Target, a DUF551 domain-containing protein: MKWNKFALRKTDEEEKQYFGTDEIWSEPVPDSEEMVLVSDGVTIWLDEWYSDTDGANLMDSDALGLYWMPLPELPKEVNNDSEV

Starting design, an 86-residue minibinder: SVPEPLTAEQLEAQRIRMLELAEEAMLILEEIVHEMVSDEEEAQRQIAHLRYQLYRAILRRFAEFVARNAETRRRYEEEEARRRAQ

Modelled complex:
Amino acid sequence: MKWNKFALRKTDEEEKQYFGTDEIWSEPVPDSEEMVLVSDGVTIWLDEWYSDTDGANLMDSDALGLYWMPLPELPKEVNNDSEV
Amino acid sequence: SVPEPLTAEQLEAQRIRMLELAEEAMLILEEIVHEMVSDEEEAQRQIAHLRYQLYRAILRRFAEFVARNAETRRRYEEEEARRRAQ
């Protein structure tokens, strides 16, 4: 079992110019609108990651200092005559 | 060249498939909980909450899928109507 950590890092000069901030989320981060497992080391729950031009965070929690894992792949779309 | 929409039977099959995948995911989530939580009553409480959250998310995703299929049906019917008008 391997958890990723939600952590901030300093931007470099190009990133600061582009994002307009001194800190961004350290990779890896979930995809936007991805449902993920979240934990504080005691409890595990689900939340959703949102990322837009105003910033990124979990929908229902402040992600900083929490851990996350991707869920097993769920179907994103079905157009699959070839997948019975 | 507009794809044909899913039938009601195919939509129901997709719902069942999504629920089956959710249950497979729950088996993995239960293992993760038991690795972190030693108290059985607490583990069961966390598993129950995860199950609720997962199934709720699945139903929302299926509703979105149904909405996309309805849009595909509209486009398909428009293309057929245009073909018949020729």

Two binder helices meet the target. Helix 2 lies against the target's Ile44–Leu46 strand, while helix 1 reaches from its Met1 and Trp3 to its loop around Pro72 and Pro75. Residues below are the binder's unless marked as the target's. All structures and binding effects here are computed, not measured.

## Mutant 1

Q: Arg17 has no steady contact, and Phe65 rests on target Glu77 and Val78. Does predicted binding rise after Arg17 to Tyr and Phe65 to Trp?

A: Yes, it rises, making this the running best. Both new rings only graze target Pro75, so their contacts hardly explain the gain.

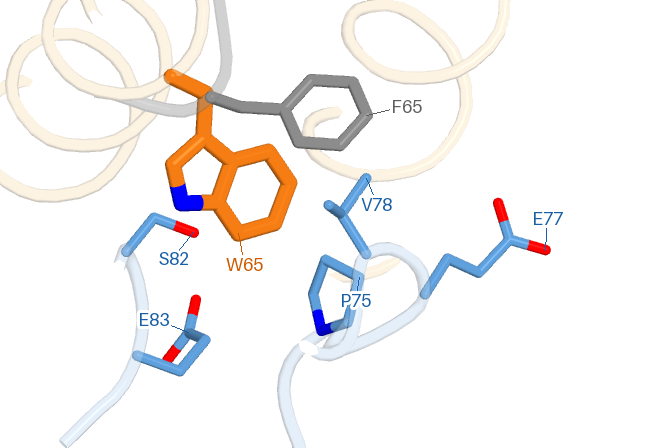
Phe65 to Trp near target Pro75 and Glu77, with the old side chain gray, the new orange and target residues blue. Dashes in these pictures mark polar contacts in a single prediction; the text goes by what most predictions agree on, which may be fewer bonds.

## Mutant 2

Q: Leu21 sits against target Pro75, which Trp65 grazes. Is predicted binding gained or reduced with Leu21 to Gly and Trp65 to Phe?

A: Gained; the running best now carries Tyr17, Gly21 and the original Phe65. Phe65 returns to target Glu77, and Gln14 gains hydrogen bonds to the backbone of target Lys76 and Val78. Less bulk may let that loop settle.

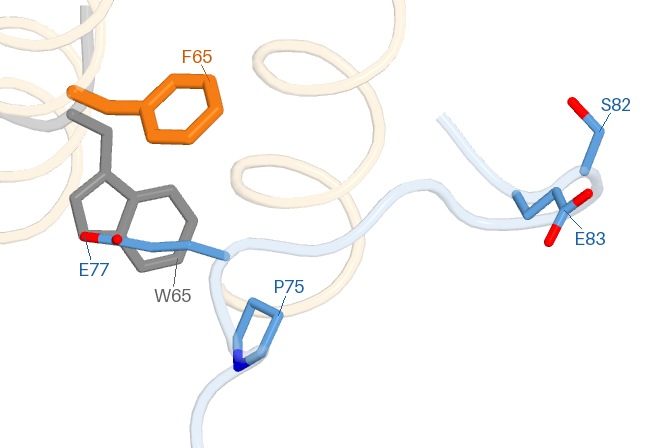
Trp65 to Phe near target Pro75 and Glu77.

## Mutant 3

Q: Ile32 touches target Met1, and Leu50 covers target Ile44, Trp45 and Leu46. Would you call Ile32 to Val with Leu50 to Glu a gain or a loss?

A: Seemingly a large loss, with no reliable pose predicted. A charge probably suits this hydrophobic strand poorly.

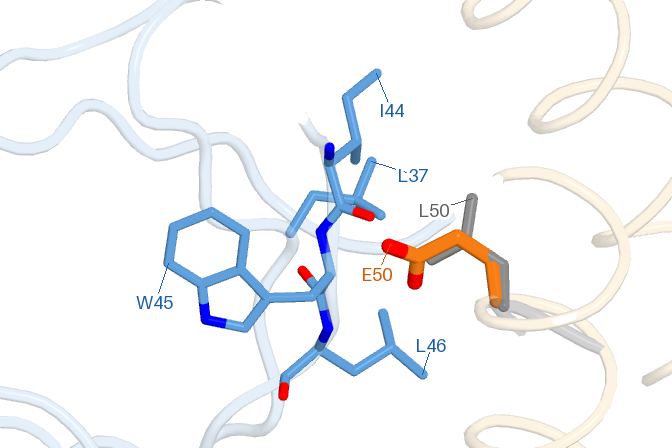
Leu50 to Glu, overlaid on the earlier pose, by target Ile44–Leu46.

## Mutant 4

Q: Gln14 hydrogen-bonds to target Lys76 and Val78, and Glu35 brushes target Met1. Which direction does predicted binding move with Gln14 to Ile and Glu35 to Ile?

A: Sharply downward, leaving the pose uncertain. Isoleucine cannot replace Gln14's hydrogen bonds, which may contribute.

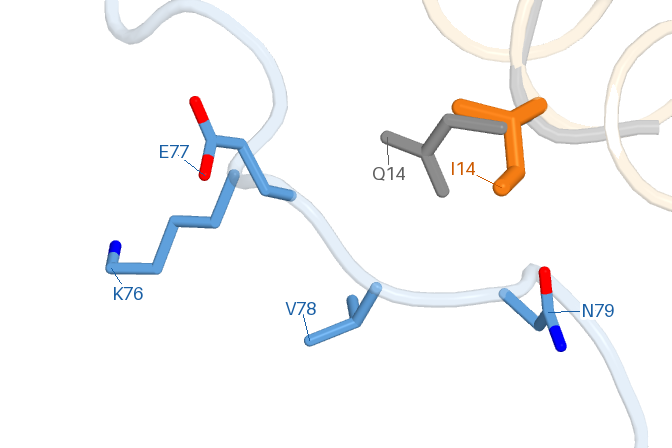
Gln14 to Ile, overlaid on the earlier pose, by target Lys76–Asn79.

## Mutant 5

Q: Ile32 meets target Met1, and Met36 spans target Gly41–Ile44. Do Ile32 to Thr and Met36 to Asn make this binder stickier?

A: No, less sticky, by prediction. Thr32 only skims the target, and Asn36 keeps just target Ile44. Shorter, polar side chains likely cover this greasy patch poorly.

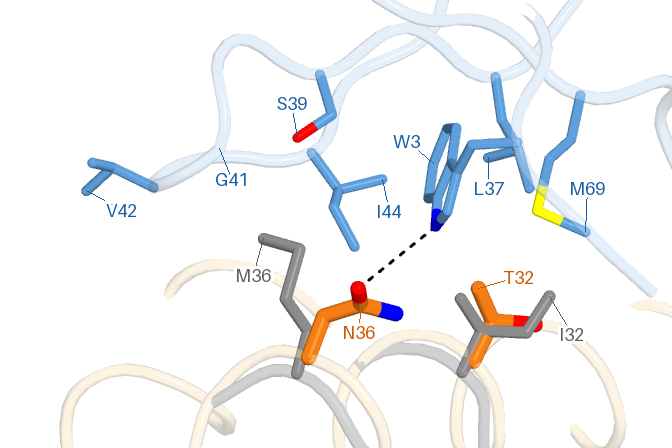
Met36 to Asn and Ile32 to Thr near target Trp3, Ile44 and Met69.

## Mutant 6

Q: Ile32 contacts target Met1, and Val33 grazes target Ile44. Does predicted binding rise after Ile32 to Val and Val33 to Ile?

A: No, it falls steeply. Val32 scarcely reaches the target, Ile33 adds no contact, and Gln14 loses its bond to target Lys76. Position 32 may need isoleucine's reach.

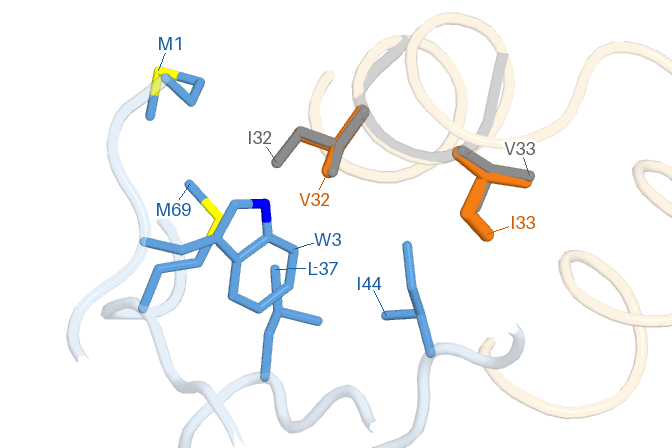
Ile32 to Val and Val33 to Ile near target Met1, Trp3 and Ile44.

## Mutant 7

Q: Gln14 bonds to the target loop's backbone, and Ile32 touches target Met1. Is predicted binding gained or reduced with Gln14 to Tyr and Ile32 to Leu?

A: Reduced. Tyr14 lies on target Glu77 and Val78 without the hydrogen bonds, and Leu32 shifts to target Met69. Packing alone may not replace those bonds.

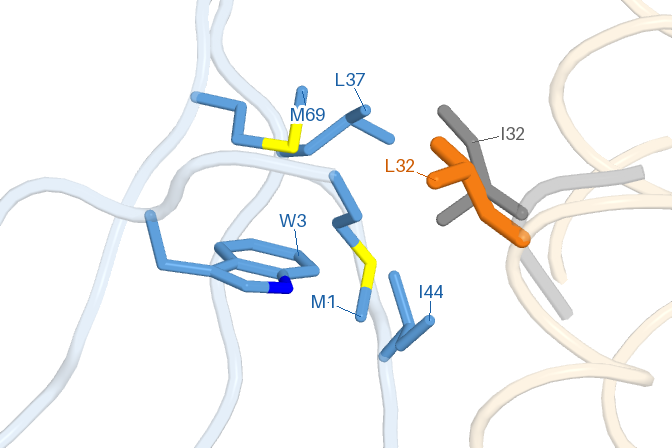
Ile32 to Leu near target Met1 and Met69.

## Mutant 8

Q: Met36 covers target Gly41–Ile44, and Leu50 target Ile44–Leu46. In your view, is Met36 to Thr with Leu50 to Phe a gain or a loss?

A: Seemingly a heavy loss, with no dependable pose computed. Threonine may be too short, or phenylalanine too bulky.

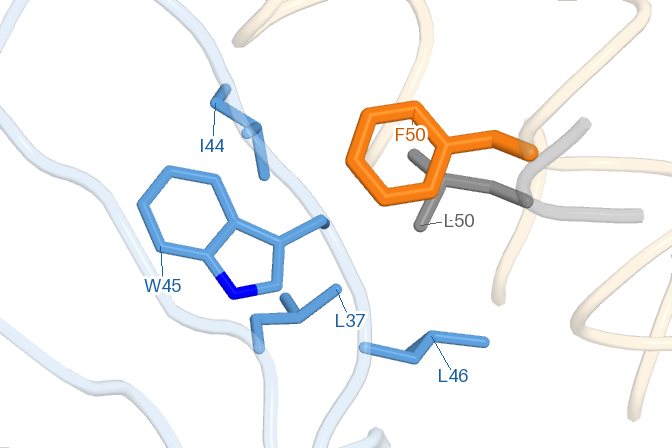
Leu50 to Phe near target Leu37 and Ile44–Leu46.

## Mutant 9

Q: Gly21 skims target Pro75, and Arg60 forms a salt bridge with target Glu48. Which way does predicted binding move with Gly21 to Phe and Arg60 to Val?

A: Downward. Phe21 spreads over target Pro72–Pro75, but the bridge disappears, as does Arg68's to target Glu77. The lost charge pairs may outweigh the added packing.

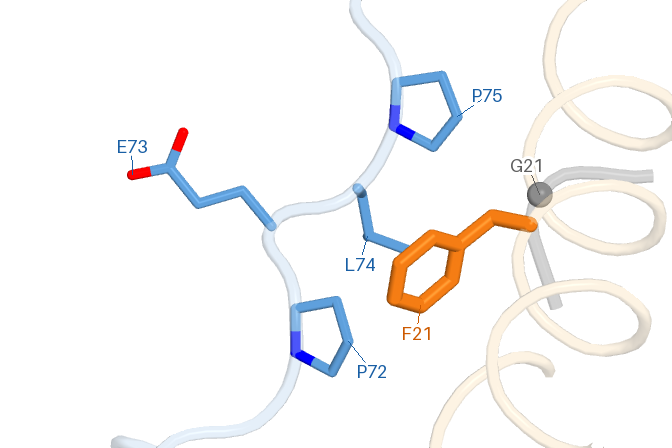
Gly21 to Phe beside target Pro72–Pro75.

## Mutant 10

Q: Glu35 brushes target Met1, and Gln53 hydrogen-bonds to target Leu46's backbone. Do Glu35 to Tyr and Gln53 to Leu make the binder stickier?

A: No, it is predicted to be far less sticky, and its placement is uncertain. Leucine's side chain cannot hydrogen-bond to the strand, a plausible cause.

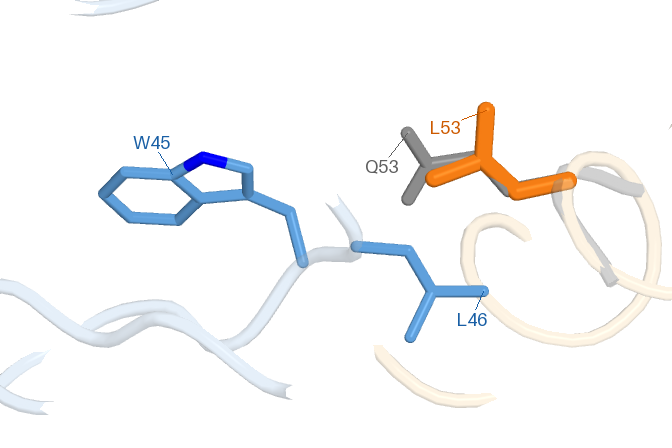
Gln53 to Leu, overlaid on the earlier pose, by target Trp45 and Leu46.

## Mutant 11

Q: Leu50 rests on target Ile44–Leu46, and Arg68 pairs with target Glu77. Does predicted binding rise after Leu50 to Met and Arg68 to His?

A: No, it falls sharply. Met50 trades target Trp45 for target Leu37, the salt bridge goes, and Gln46 loses its bond to target Val42. Either mutation could be responsible.

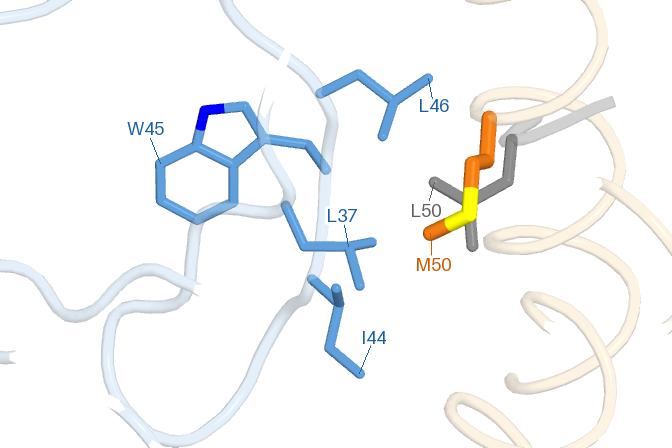
Leu50 to Met near target Leu37 and Trp45.

## Mutant 12

Q: Gln10 has no steady contact, and Leu29 touches target Leu37 and Pro72. Is predicted binding gained or reduced with Gln10 to Ile and Leu29 to Val?

A: Neither; it is about unchanged, and the running best stays. Ile10 remains free and Val29 keeps both contacts, so a smaller hydrophobic residue apparently suffices there.

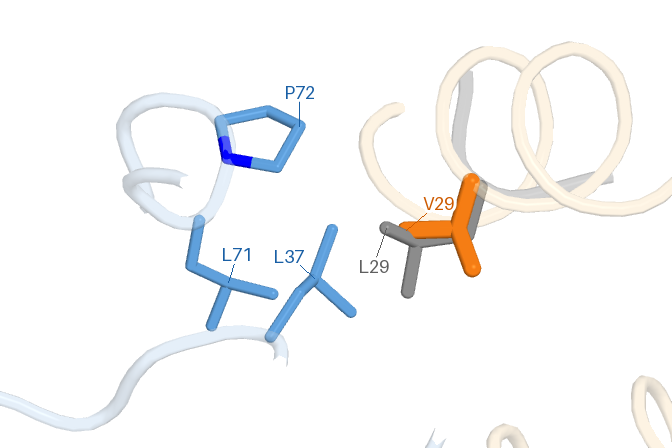
Leu29 to Val near target Leu37 and Pro72.

## Mutant 13

Q: Gln46 hydrogen-bonds to the target backbone at Val42 and Ile44, as Gln53 does at target Leu46. Would you judge Gln46 to Met with Gln53 to Met a gain or a loss?

A: Seemingly a large loss, with no trustworthy pose predicted. Methionine is similar in size, suggesting the amide groups matter.

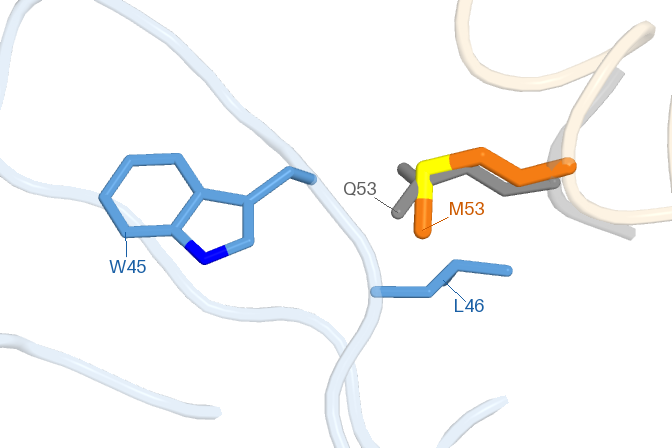
Gln53 to Met, overlaid on the earlier pose, by target Trp45 and Leu46.

## Mutant 14

Q: Gln10 lacks a steady partner, and Tyr17 now leans on target Pro75. Which direction does predicted binding move with Gln10 to Tyr and Tyr17 to Gly?

A: Downward. Tyr10 reaches target Val78, but Gly17 loses contact and Leu54 leaves target Leu74. A ring seems more useful at position 17.

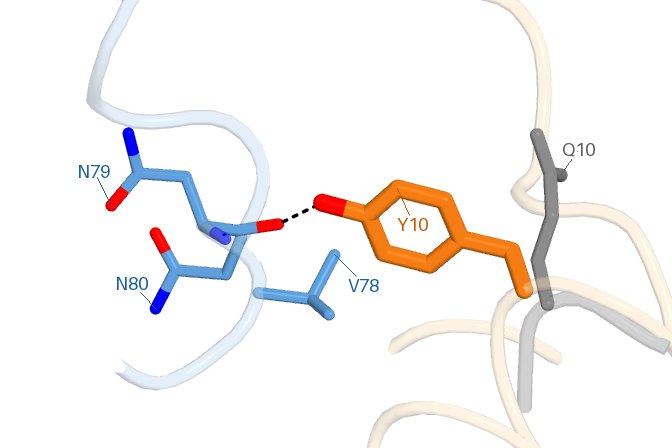
Gln10 to Tyr near target Val78–Asn80, with the old binder overlaid on the new pose.

## Mutant 15

Q: Tyr17 touches target Pro75, and Gln46 bonds to target Val42 and Ile44. Do Tyr17 to Phe and Gln46 to Met make the binder stickier?

A: No, much less sticky in the prediction. Phe17 meets target Pro75 and Val78, and Met46 target Thr43 and Ile44. The likely cost is losing Gln46's hydrogen bonds, along with Gln14's to target Val78.

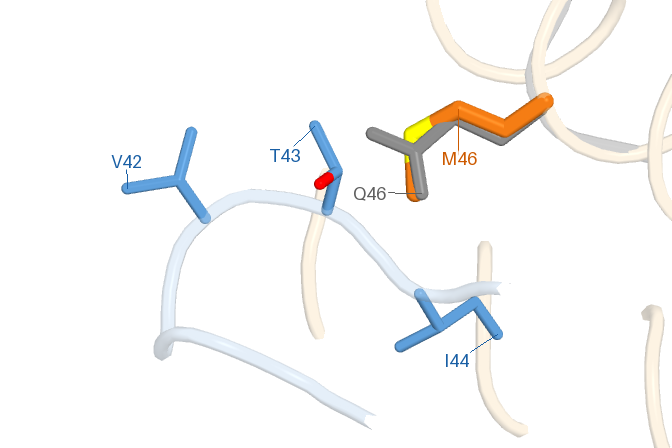
Gln46 to Met beside target Val42–Ile44.

## Mutant 16

Q: Ala25 sits on target Pro72, and Ala57 just reaches target Met35. Does predicted binding rise after Ala25 to Val and Ala57 to Leu?

A: Yes, it rises, and both mutations join the running best. Val25 keeps target Pro72, Leu57 engages target Met35 and Leu74, and Ile58 gains target Pro75, though Leu54 loses contacts. The larger hydrophobic side chains probably fill spare room.

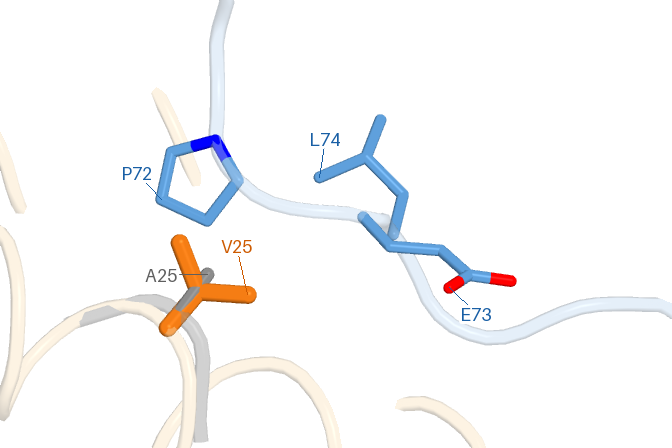
Ala25 to Val beside target Pro72–Leu74.

## Mutant 17

Q: Ala22 grazes target Pro75, and Leu57 contacts target Met35 and Leu74. Is predicted binding gained or reduced with Ala22 to Arg and Leu57 to Met?

A: Reduced. Met57 adds target Leu71, but Arg22 finds no steady partner. Met18 and Ile58 both leave target Pro75, which may explain the drop.

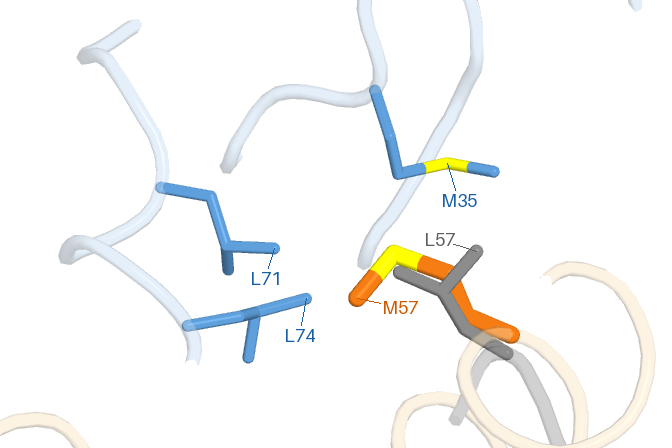
Leu57 to Met near target Met35, Leu71 and Leu74.

## Mutant 18

Q: Gln46 bonds to target Val42 and Ile44, and Ile58 lies on target Leu74 and Pro75. Is Gln46 to Thr with Ile58 to Trp a gain or a loss, in your view?

A: Seemingly a loss, as computed. Thr46 hydrogen-bonds to target Thr43 instead, and Trp58 holds no steady contact. Threonine may be too short for the backbone bonds, and tryptophan too large to fit.

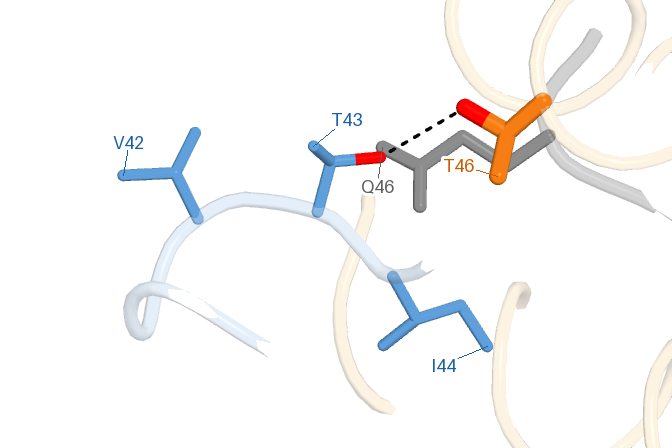
Gln46 to Thr beside target Val42–Ile44.

## The overall best

Mutant 16 is predicted to bind far better than the start. It carries Arg17 to Tyr, Leu21 to Gly, Ala25 to Val and Ala57 to Leu.

Final sequence: SVPEPLTAEQLEAQRIYMLEGAEEVMLILEEIVHEMVSDEEEAQRQIAHLRYQLYRLILRRFAEFVARNAETRRRYEEEEARRRAQ

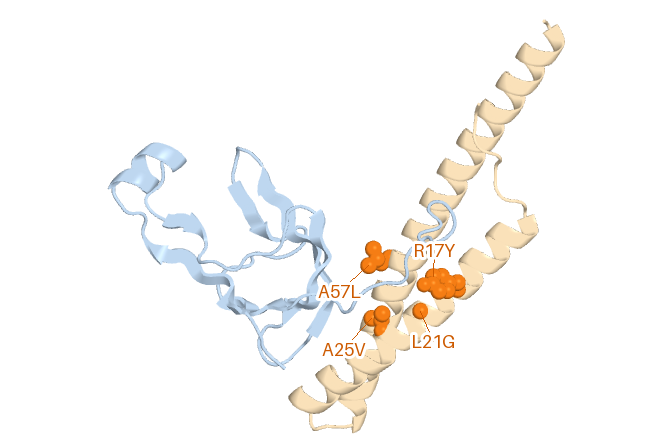
The final complex, with the target pale blue, the binder pale orange and side chains that differ from the start as orange spheres.

## What this target wants

Mutations came in pairs, so preferences at single positions are inferred. Along the target's strand, the predictions favor Gln46 and Gln53 for backbone hydrogen bonds, with hydrophobic Leu50 between them and Ile32 and Met36 covering the patch around target Met1 and Trp3.

Along the target's Pro72–Val78 loop, they favor glutamine at 14, a ring at 17, little bulk at 21 and moderately sized hydrophobic residues at 25, 29, 57 and 58. They also favor keeping Arg60 and Arg68 near the target's glutamates.

They disfavor replacing the interface glutamines, exchanging Leu50 for a charged, aromatic or more flexible residue, shortening positions 32 and 36, and adding packing at the expense of hydrogen bonds or salt bridges.